# Nanobody swaps against a Bifidobacterium HTH protein

The target is a Cro/C1-type HTH DNA-binding domain-containing protein from Bifidobacterium.

Target sequence: MGIRTLRARRGLTQTRLAELTGLAQPSIAQYETGVMNPERMSLMTARKLCKALNCSPWELLEDDTTDAASKDAADHGRH

Starting nanobody, numbered sequentially: QVQLQESGGGLVQSGGSLRLSCAASRNSGSVYLMGWYRQAPGNQRELVASIDSGGRTRYVDSVKGRFTISRDIAENTVYLQMNSLNPEDTAVYYCKGIYVHRGYLSGYWGKGTQVTVSS

Predicted structure:
Amino acid sequence: MGIRTLRARRGLTQTRLAELTGLAQPSIAQYETGVMNPERMSLMTARKLCKALNCSPWELLEDDTTDAASKDAADHGRH
Amino acid sequence: QVQLQESGGGLVQSGGSLRLSCAASRNSGSVYLMGWYRQAPGNQRELVASIDSGGRTRYVDSVKGRFTISRDIAENTVYLQMNSLNPEDTAVYYCKGIYVHRGYLSGYWGKGTQVTVSS
């Protein structure tokens, strides 16, 4: 599922999600593109995103919208 | 760094059972999320089951009622009990753990264990 899919389902822009979570908008963009690895975010950031997106930790960290449990699940060193 | 080691895979007849274990190395920190994934030849790796730090579980529809994820916190181990196996369950099963260390998440994969279900 992942941040991009969850955000889009709620009709939120990256800017609006940044406002709701107190994060910088570029940080959200970087998590969505994988430039920043969501599996290495701070616990506090993960909690803020789950609250704003009304999602579970699993939904938050799932990377690919077209194929749940996709390449990140198989990747041991691609980032 | 966390090292995850799966065990319990093997060959089993259709209708049979297997129990997979995933042991985490010492100094792994606290668990944020643990899960089992599987990958059959020619397919993408898919989630099978997950368990979070509060013990809440999630299963994909194809395994509900047949598989049970659990964990032993004292032994730093997560289990997957697989009952009523069929040939479509044949895959390499991978353990994945997301841990908290000094306020940050860290994700790790096991090396996988083969499960083969004969008809």

Every structure and binding outcome here comes from computation rather than experiment.

## L to E at position 33, R to L at position 58, I to P at position 98

The binder's L33 (CDR1) and R58 (CDR2) lean on target W58, while I98 (CDR3) touches target E39 and L61. This candidate is predicted to be a far worse binder than the start. No reliable pose emerges; a charge beside the tryptophan or a backbone-constraining proline could be responsible.

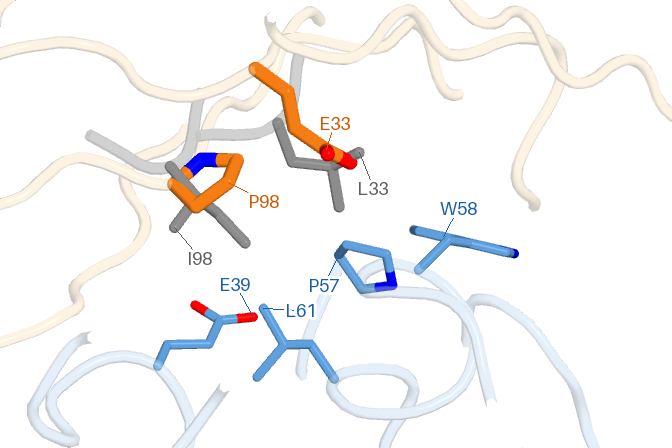
L to E at position 33 and I to P at position 98, overlaid on the earlier pose near target E39, W58 and L61 (old side chains gray, new orange, target blue). Each close-up shows one of several predicted models, with close polar atoms joined by dashes; a bond that most other predictions lack is treated as absent in the text.

## L to M at position 33, L to V at position 105

Binder L33 rests on target W58; L105, in CDR3, touches target R40 and M41 and pairs backbones with M41. After these swaps, the binder is expected to hold far more loosely. Its placement is uncertain, although both stay hydrophobic, so shape may matter.

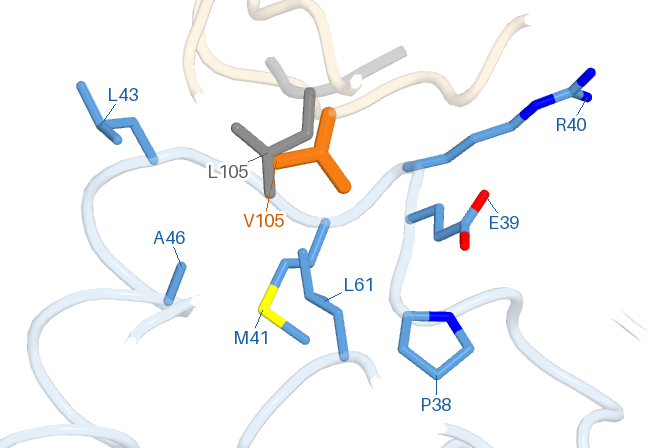
L to V at position 105, overlaid on the earlier pose near target R40 and M41.

## Y to F at position 104, G to L at position 107

In CDR3, Y104 lies against target S42 and G107 grazes target E39. In silico, affinity falls far below the start. Without a dependable pose, I cannot separate the lost hydroxyl from the added bulk.

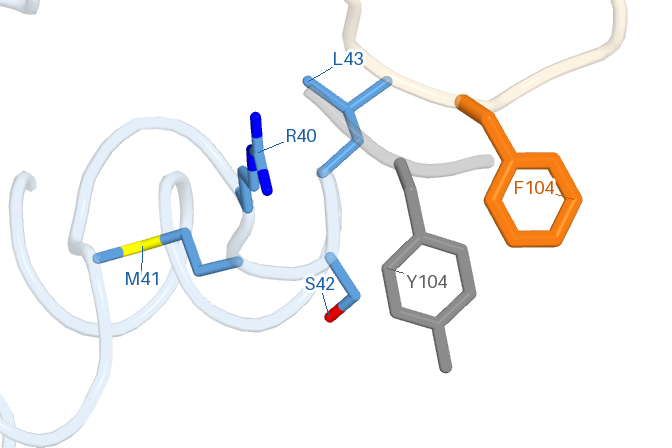
Y to F at position 104, overlaid on the earlier pose near target S42.

## I to K at position 98, Y to Q at position 104, S to L at position 106

Binder I98 touches target E39 and L61, Y104 touches target S42, and S106 pairs backbones with E39. The candidate shows greatly reduced predicted binding. It finds no convincing pose; lysine may be a poor neighbor for the target's hydrophobic L61.

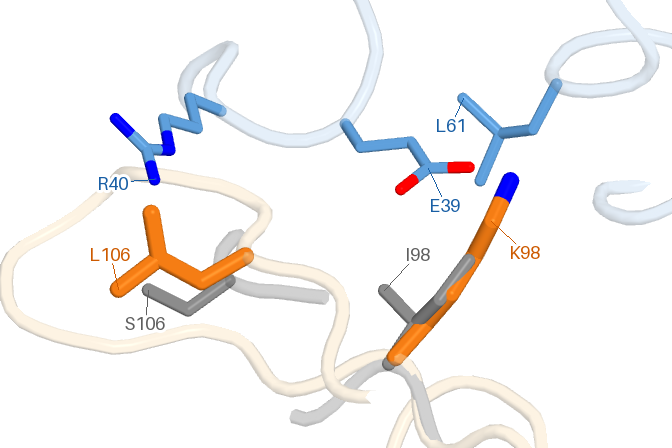
I to K at position 98 and S to L at position 106, overlaid on the earlier pose near target E39 and L61.

## Y to W at position 32, R to K at position 58

The binder's Y32, in CDR1, sits on target L43, P57 and L61, and R58 on target W58. With these swaps, the predicted result is improved binding, making this the best design so far.

W32 keeps those partners and adds target A46, plausibly because its larger ring covers more hydrophobic surface. K58 retains its contact and gains a salt bridge to target E59, while binder L105 reaches target L43. Either swap could carry the gain.

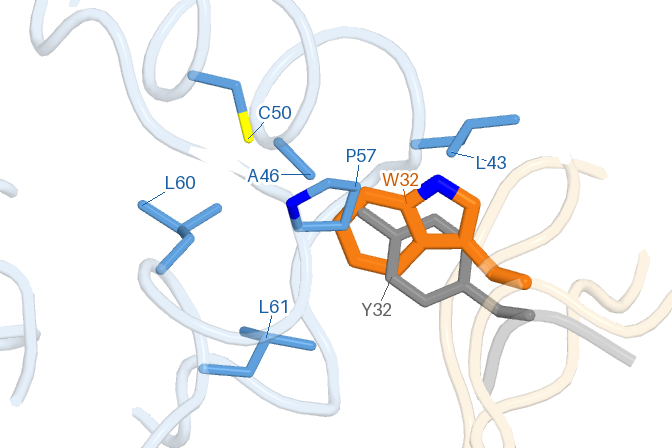
Y to W at position 32, among target L43, A46, P57 and L61.

## G to M at position 103, G to S at position 107

In CDR3, G103 pairs backbones with target L43, and G107 only brushes target E39. The computed verdict is detrimental, so the pair is dropped. M103 keeps the backbone bond and S107 gains packing and a hydrogen bond with E39, so contacts do not explain the loss. The loop may need glycine's flexibility at 103.

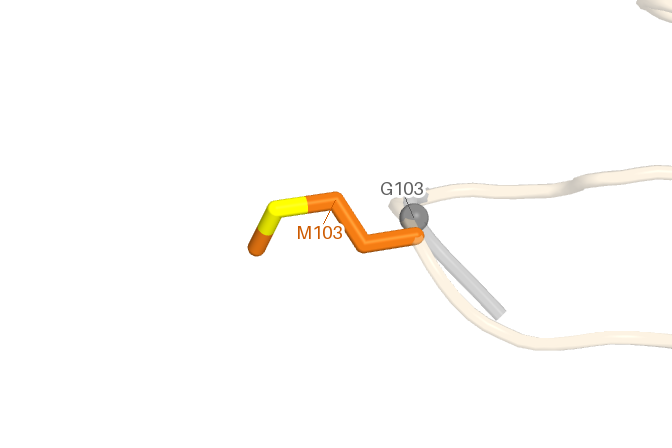
G to M at position 103, with the old binder overlaid on the new pose and no target residue close enough to draw.

## L to A at position 33, D to S at position 52, G to D at position 54

Binder L33 now touches target P57 and W58. In CDR2, D52 touches W58, while G54 has no lasting partner. This candidate is predicted to bind better than the best design so far, and replaces it.

The pose shifts. A33 keeps W58, S52 hydrogen-bonds to that residue's backbone, and both S52 and D54 meet P57. Binder W32 gains target R47 and a hydrogen bond to P57's backbone, and framework L47 reaches W58. Binder I98 loses target E39, and L105 loses target L43. Smaller residues at 33 and 52 may let the binder settle closer, though no swap is isolated.

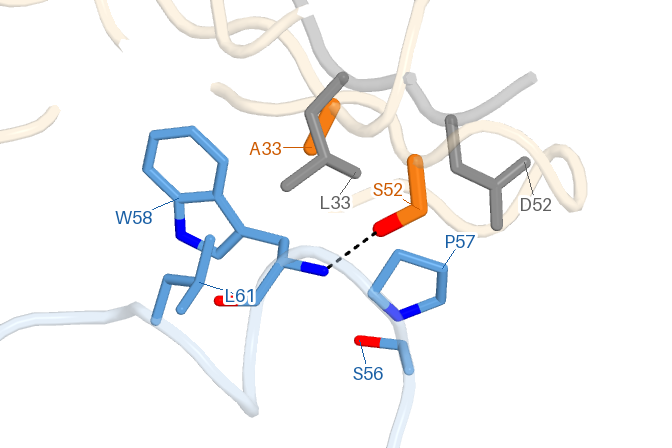
L to A at position 33 and D to S at position 52, beside target P57 and W58.

## S to G at position 53, L to I at position 105

The binder's S53, in CDR2, skims target P57; L105 touches target M41 and A46 and pairs backbones with M41. After these swaps, modelled binding is far looser.

G53 has no stable contact. I105 keeps the backbone bond and touches target E39, M41, L43 and L61, but the pose moves: W32 loses target R47 and its bond to P57, and S52 leaves P57. The extra packing apparently cannot repay those losses.

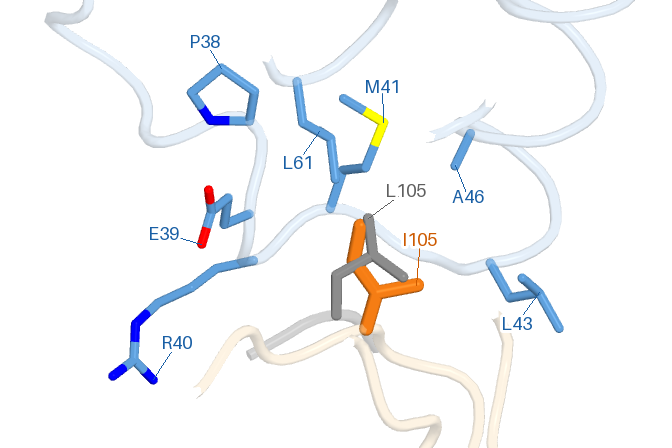
L to I at position 105, among target E39, M41, L43 and L61.

## Y to H at position 104, G to S at position 107

Binder Y104 lies on target M41 and S42, and G107 is at the fringe of target E39. In silico, affinity improves, and this becomes the best design so far.

H104 keeps both partners, while S107 packs against E39 and hydrogen-bonds to it, a natural match of hydroxyl and carboxylate. S107 made the same contacts in the earlier loss, which casts suspicion on M103 there, but H104 may share the credit here.

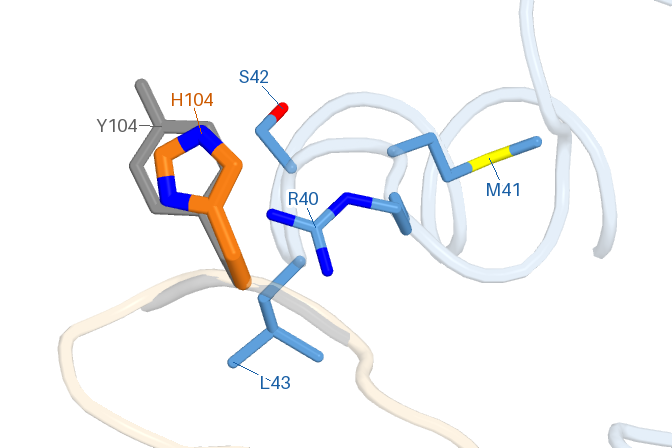
Y to H at position 104, beside target M41 and S42.

## G to N at position 103, H to P at position 104

Binder G103 pairs backbones with target L43, and H104 covers target M41 and S42. The candidate shows sharply reduced computed binding. No trustworthy pose results; losing glycine and adding proline could both distort the backbone that CDR3 presents to the target.

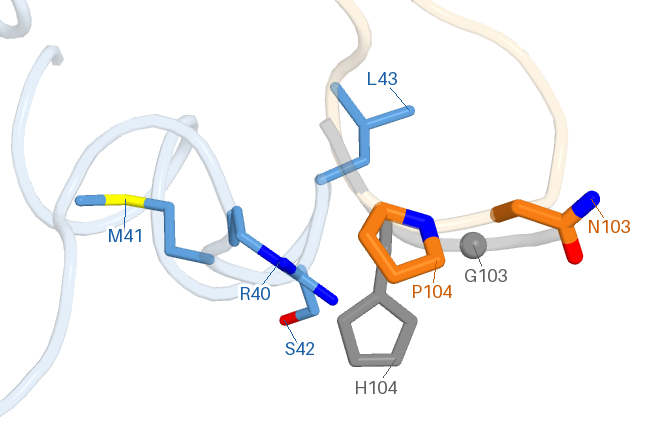
G to N at position 103 and H to P at position 104, near target M41, S42 and L43.

## S to D at position 50, S to Y at position 52, V to L at position 100

In CDR2, S50 and S52 hydrogen-bond to target W58, with S52 also touching target P57; CDR3's V100 meets target L43. Were the binder to take these swaps, the predicted loss would be large. The pose is unresolved. All three residues grow, so crowding is plausible.

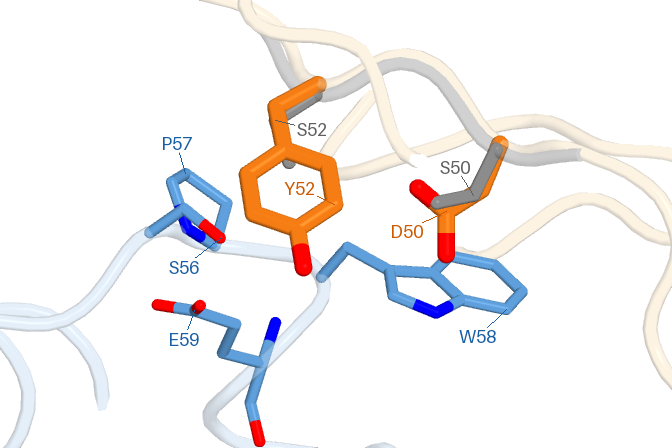
S to D at position 50 and S to Y at position 52, overlaid on the earlier pose near target P57 and W58.

## A to I at position 33, S to G at position 52

Binder A33 touches target W58, while S52 touches target P57 and bonds to W58's backbone. The computed verdict is strongly detrimental.

I33 reaches both residues, but G52 holds neither and the pose shifts. Although binder W32 and L105 gain packing, the hydrogen bonds from W32 and binder R56 to the target backbone vanish, as does D54's contact with P57. Those anchors seem worth more than added hydrophobic contact.

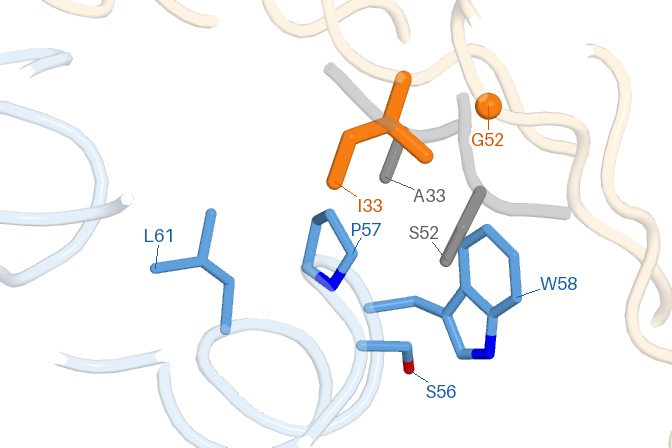
A to I at position 33 and S to G at position 52, beside target P57 and W58.

## A to S at position 33, R to S at position 56

Binder A33 rests on target W58; R56, in CDR2, bonds to target C55's backbone and lies along target S56. This candidate is predicted to be a much worse binder than the best design so far.

S33 keeps its contact, but the serine at binder position 56 hardly reaches the target, and D54 loses target P57. Arginine's length is probably missed.

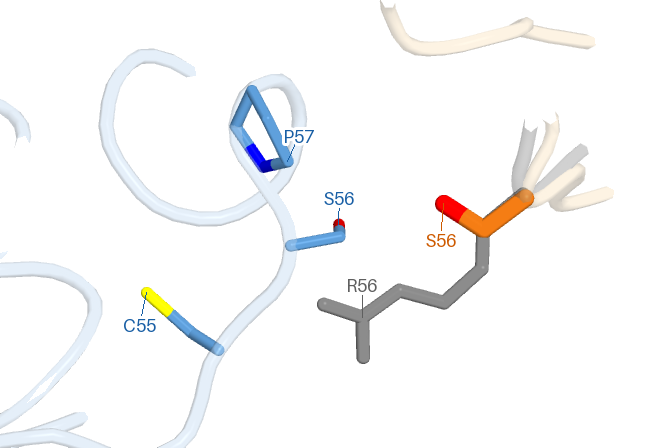
R to S at position 56, near target C55, S56 and P57.

## S to T at position 50, D to Y at position 54

Binder S50 packs against and hydrogen-bonds to target W58, and D54 touches target P57. After these swaps, binding is expected to be much looser.

T50 keeps only the packing, and Y54 finds no steady partner. Binder Y37 gains a hydrogen bond to W58, K58 a salt bridge to target E59, and W32 contact with target L61. However, binder W32, S52 and R56 all lose their bonds to the target backbone, suggesting that added bulk disturbs the fit.

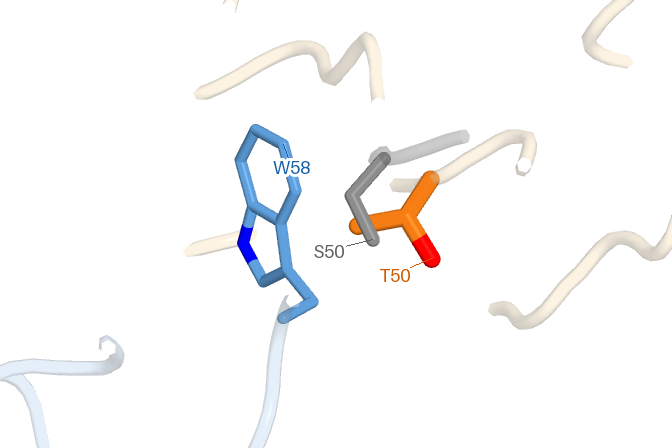
S to T at position 50, beside target W58.

## A to T at position 33, D to Y at position 54, L to R at position 105

Binder A33 touches target W58, D54 touches target P57, and L105 packs and pairs backbones with target M41. In silico, affinity declines steeply. No credible pose remains; arginine may suit M41's hydrophobic surroundings poorly, though Y54 is also suspect.

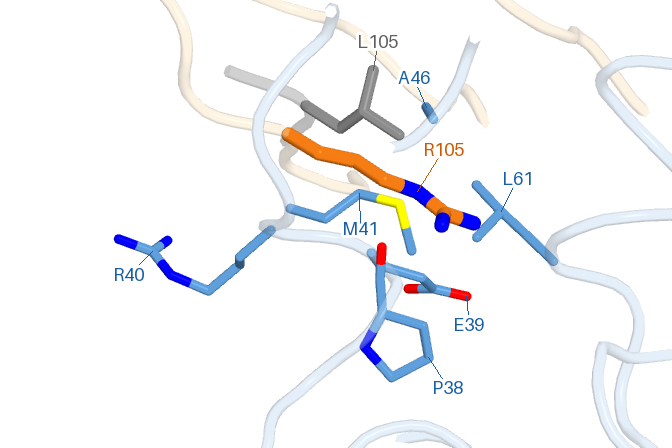
L to R at position 105, overlaid on the earlier pose near target R40, M41 and L61.

## S to R at position 52, R to S at position 56

Binder S52 and R56 bond to the backbones of target W58 and C55, and touch target P57 and S56, respectively. The candidate shows far weaker predicted binding.

Both bonds disappear as the pose shifts, though R52 still touches P57. Binder W32 loses its bond to P57, D54 loses its contact there, K58 trades target E62 for E59, and K96 reaches W58. Relocating the arginine apparently cannot replace the original network.

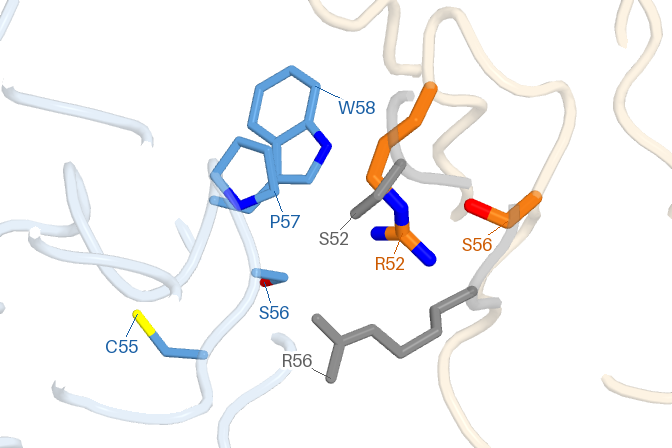
S to R at position 52 and R to S at position 56, along target C55 to W58.

## W to Y at position 32, L to D at position 105

Binder W32 covers target L43, A46, C50 and P57 and bonds to P57's backbone; L105 packs and pairs backbones with target M41. With these swaps, the modelled result is a large loss of binding. The binder cannot be placed reliably. Tyrosine and leucine coexisted in the start, so aspartate beside M41 is suspect, but the smaller ring may also cost.

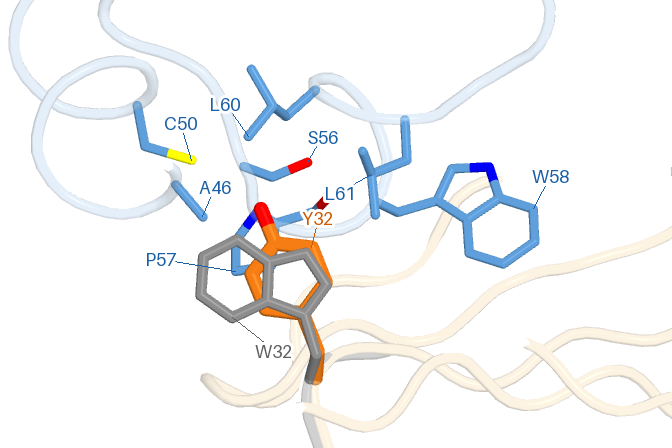
W to Y at position 32, overlaid on the earlier pose near target A46, C50 and P57.

## What this target wants from a binder

The overall best carries W32, A33, S52, D54, K58, H104 and S107. It has a confidently modelled interface and is predicted to bind far better than the start.

Final sequence: QVQLQESGGGLVQSGGSLRLSCAASRNSGSVWAMGWYRQAPGNQRELVASISSDGRTKYVDSVKGRFTISRDIAENTVYLQMNSLNPEDTAVYYCKGIYVHRGHLSSYWGKGTQVTVSS

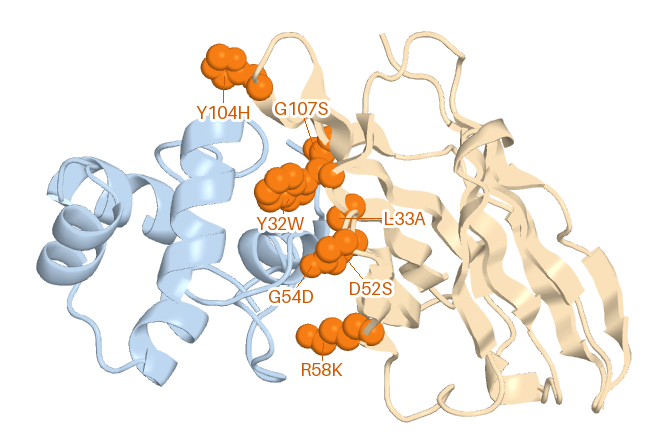
The final complex, with target pale blue, binder pale orange and side chains differing from the start as orange spheres.

The predictions favor a large aromatic at binder position 32, spanning target L43, A46, C50 and P57. Around target W58 they favor small residues, A33, S50 and S52, flanked by framework Y37 and L47. Binder D54 touches target P57, the long R56 reaches target C55's backbone, and K58 pairs with target E62.

In CDR3, they favor preserving the backbone bonds from G103, L105 and S106 to target L43, M41 and E39. Hydrophobic I98, V100 and L105 meet target L61, L43 and M41, H104 covers target M41 and S42, and K96 and S107 offer charge and a hydroxyl to target E39.

The predictions discourage added bulk at 33, 50, 52 or 54, proline in CDR3, shortening R56, and replacing G103 or L105. Because swaps always came in groups, these are warnings rather than individual verdicts.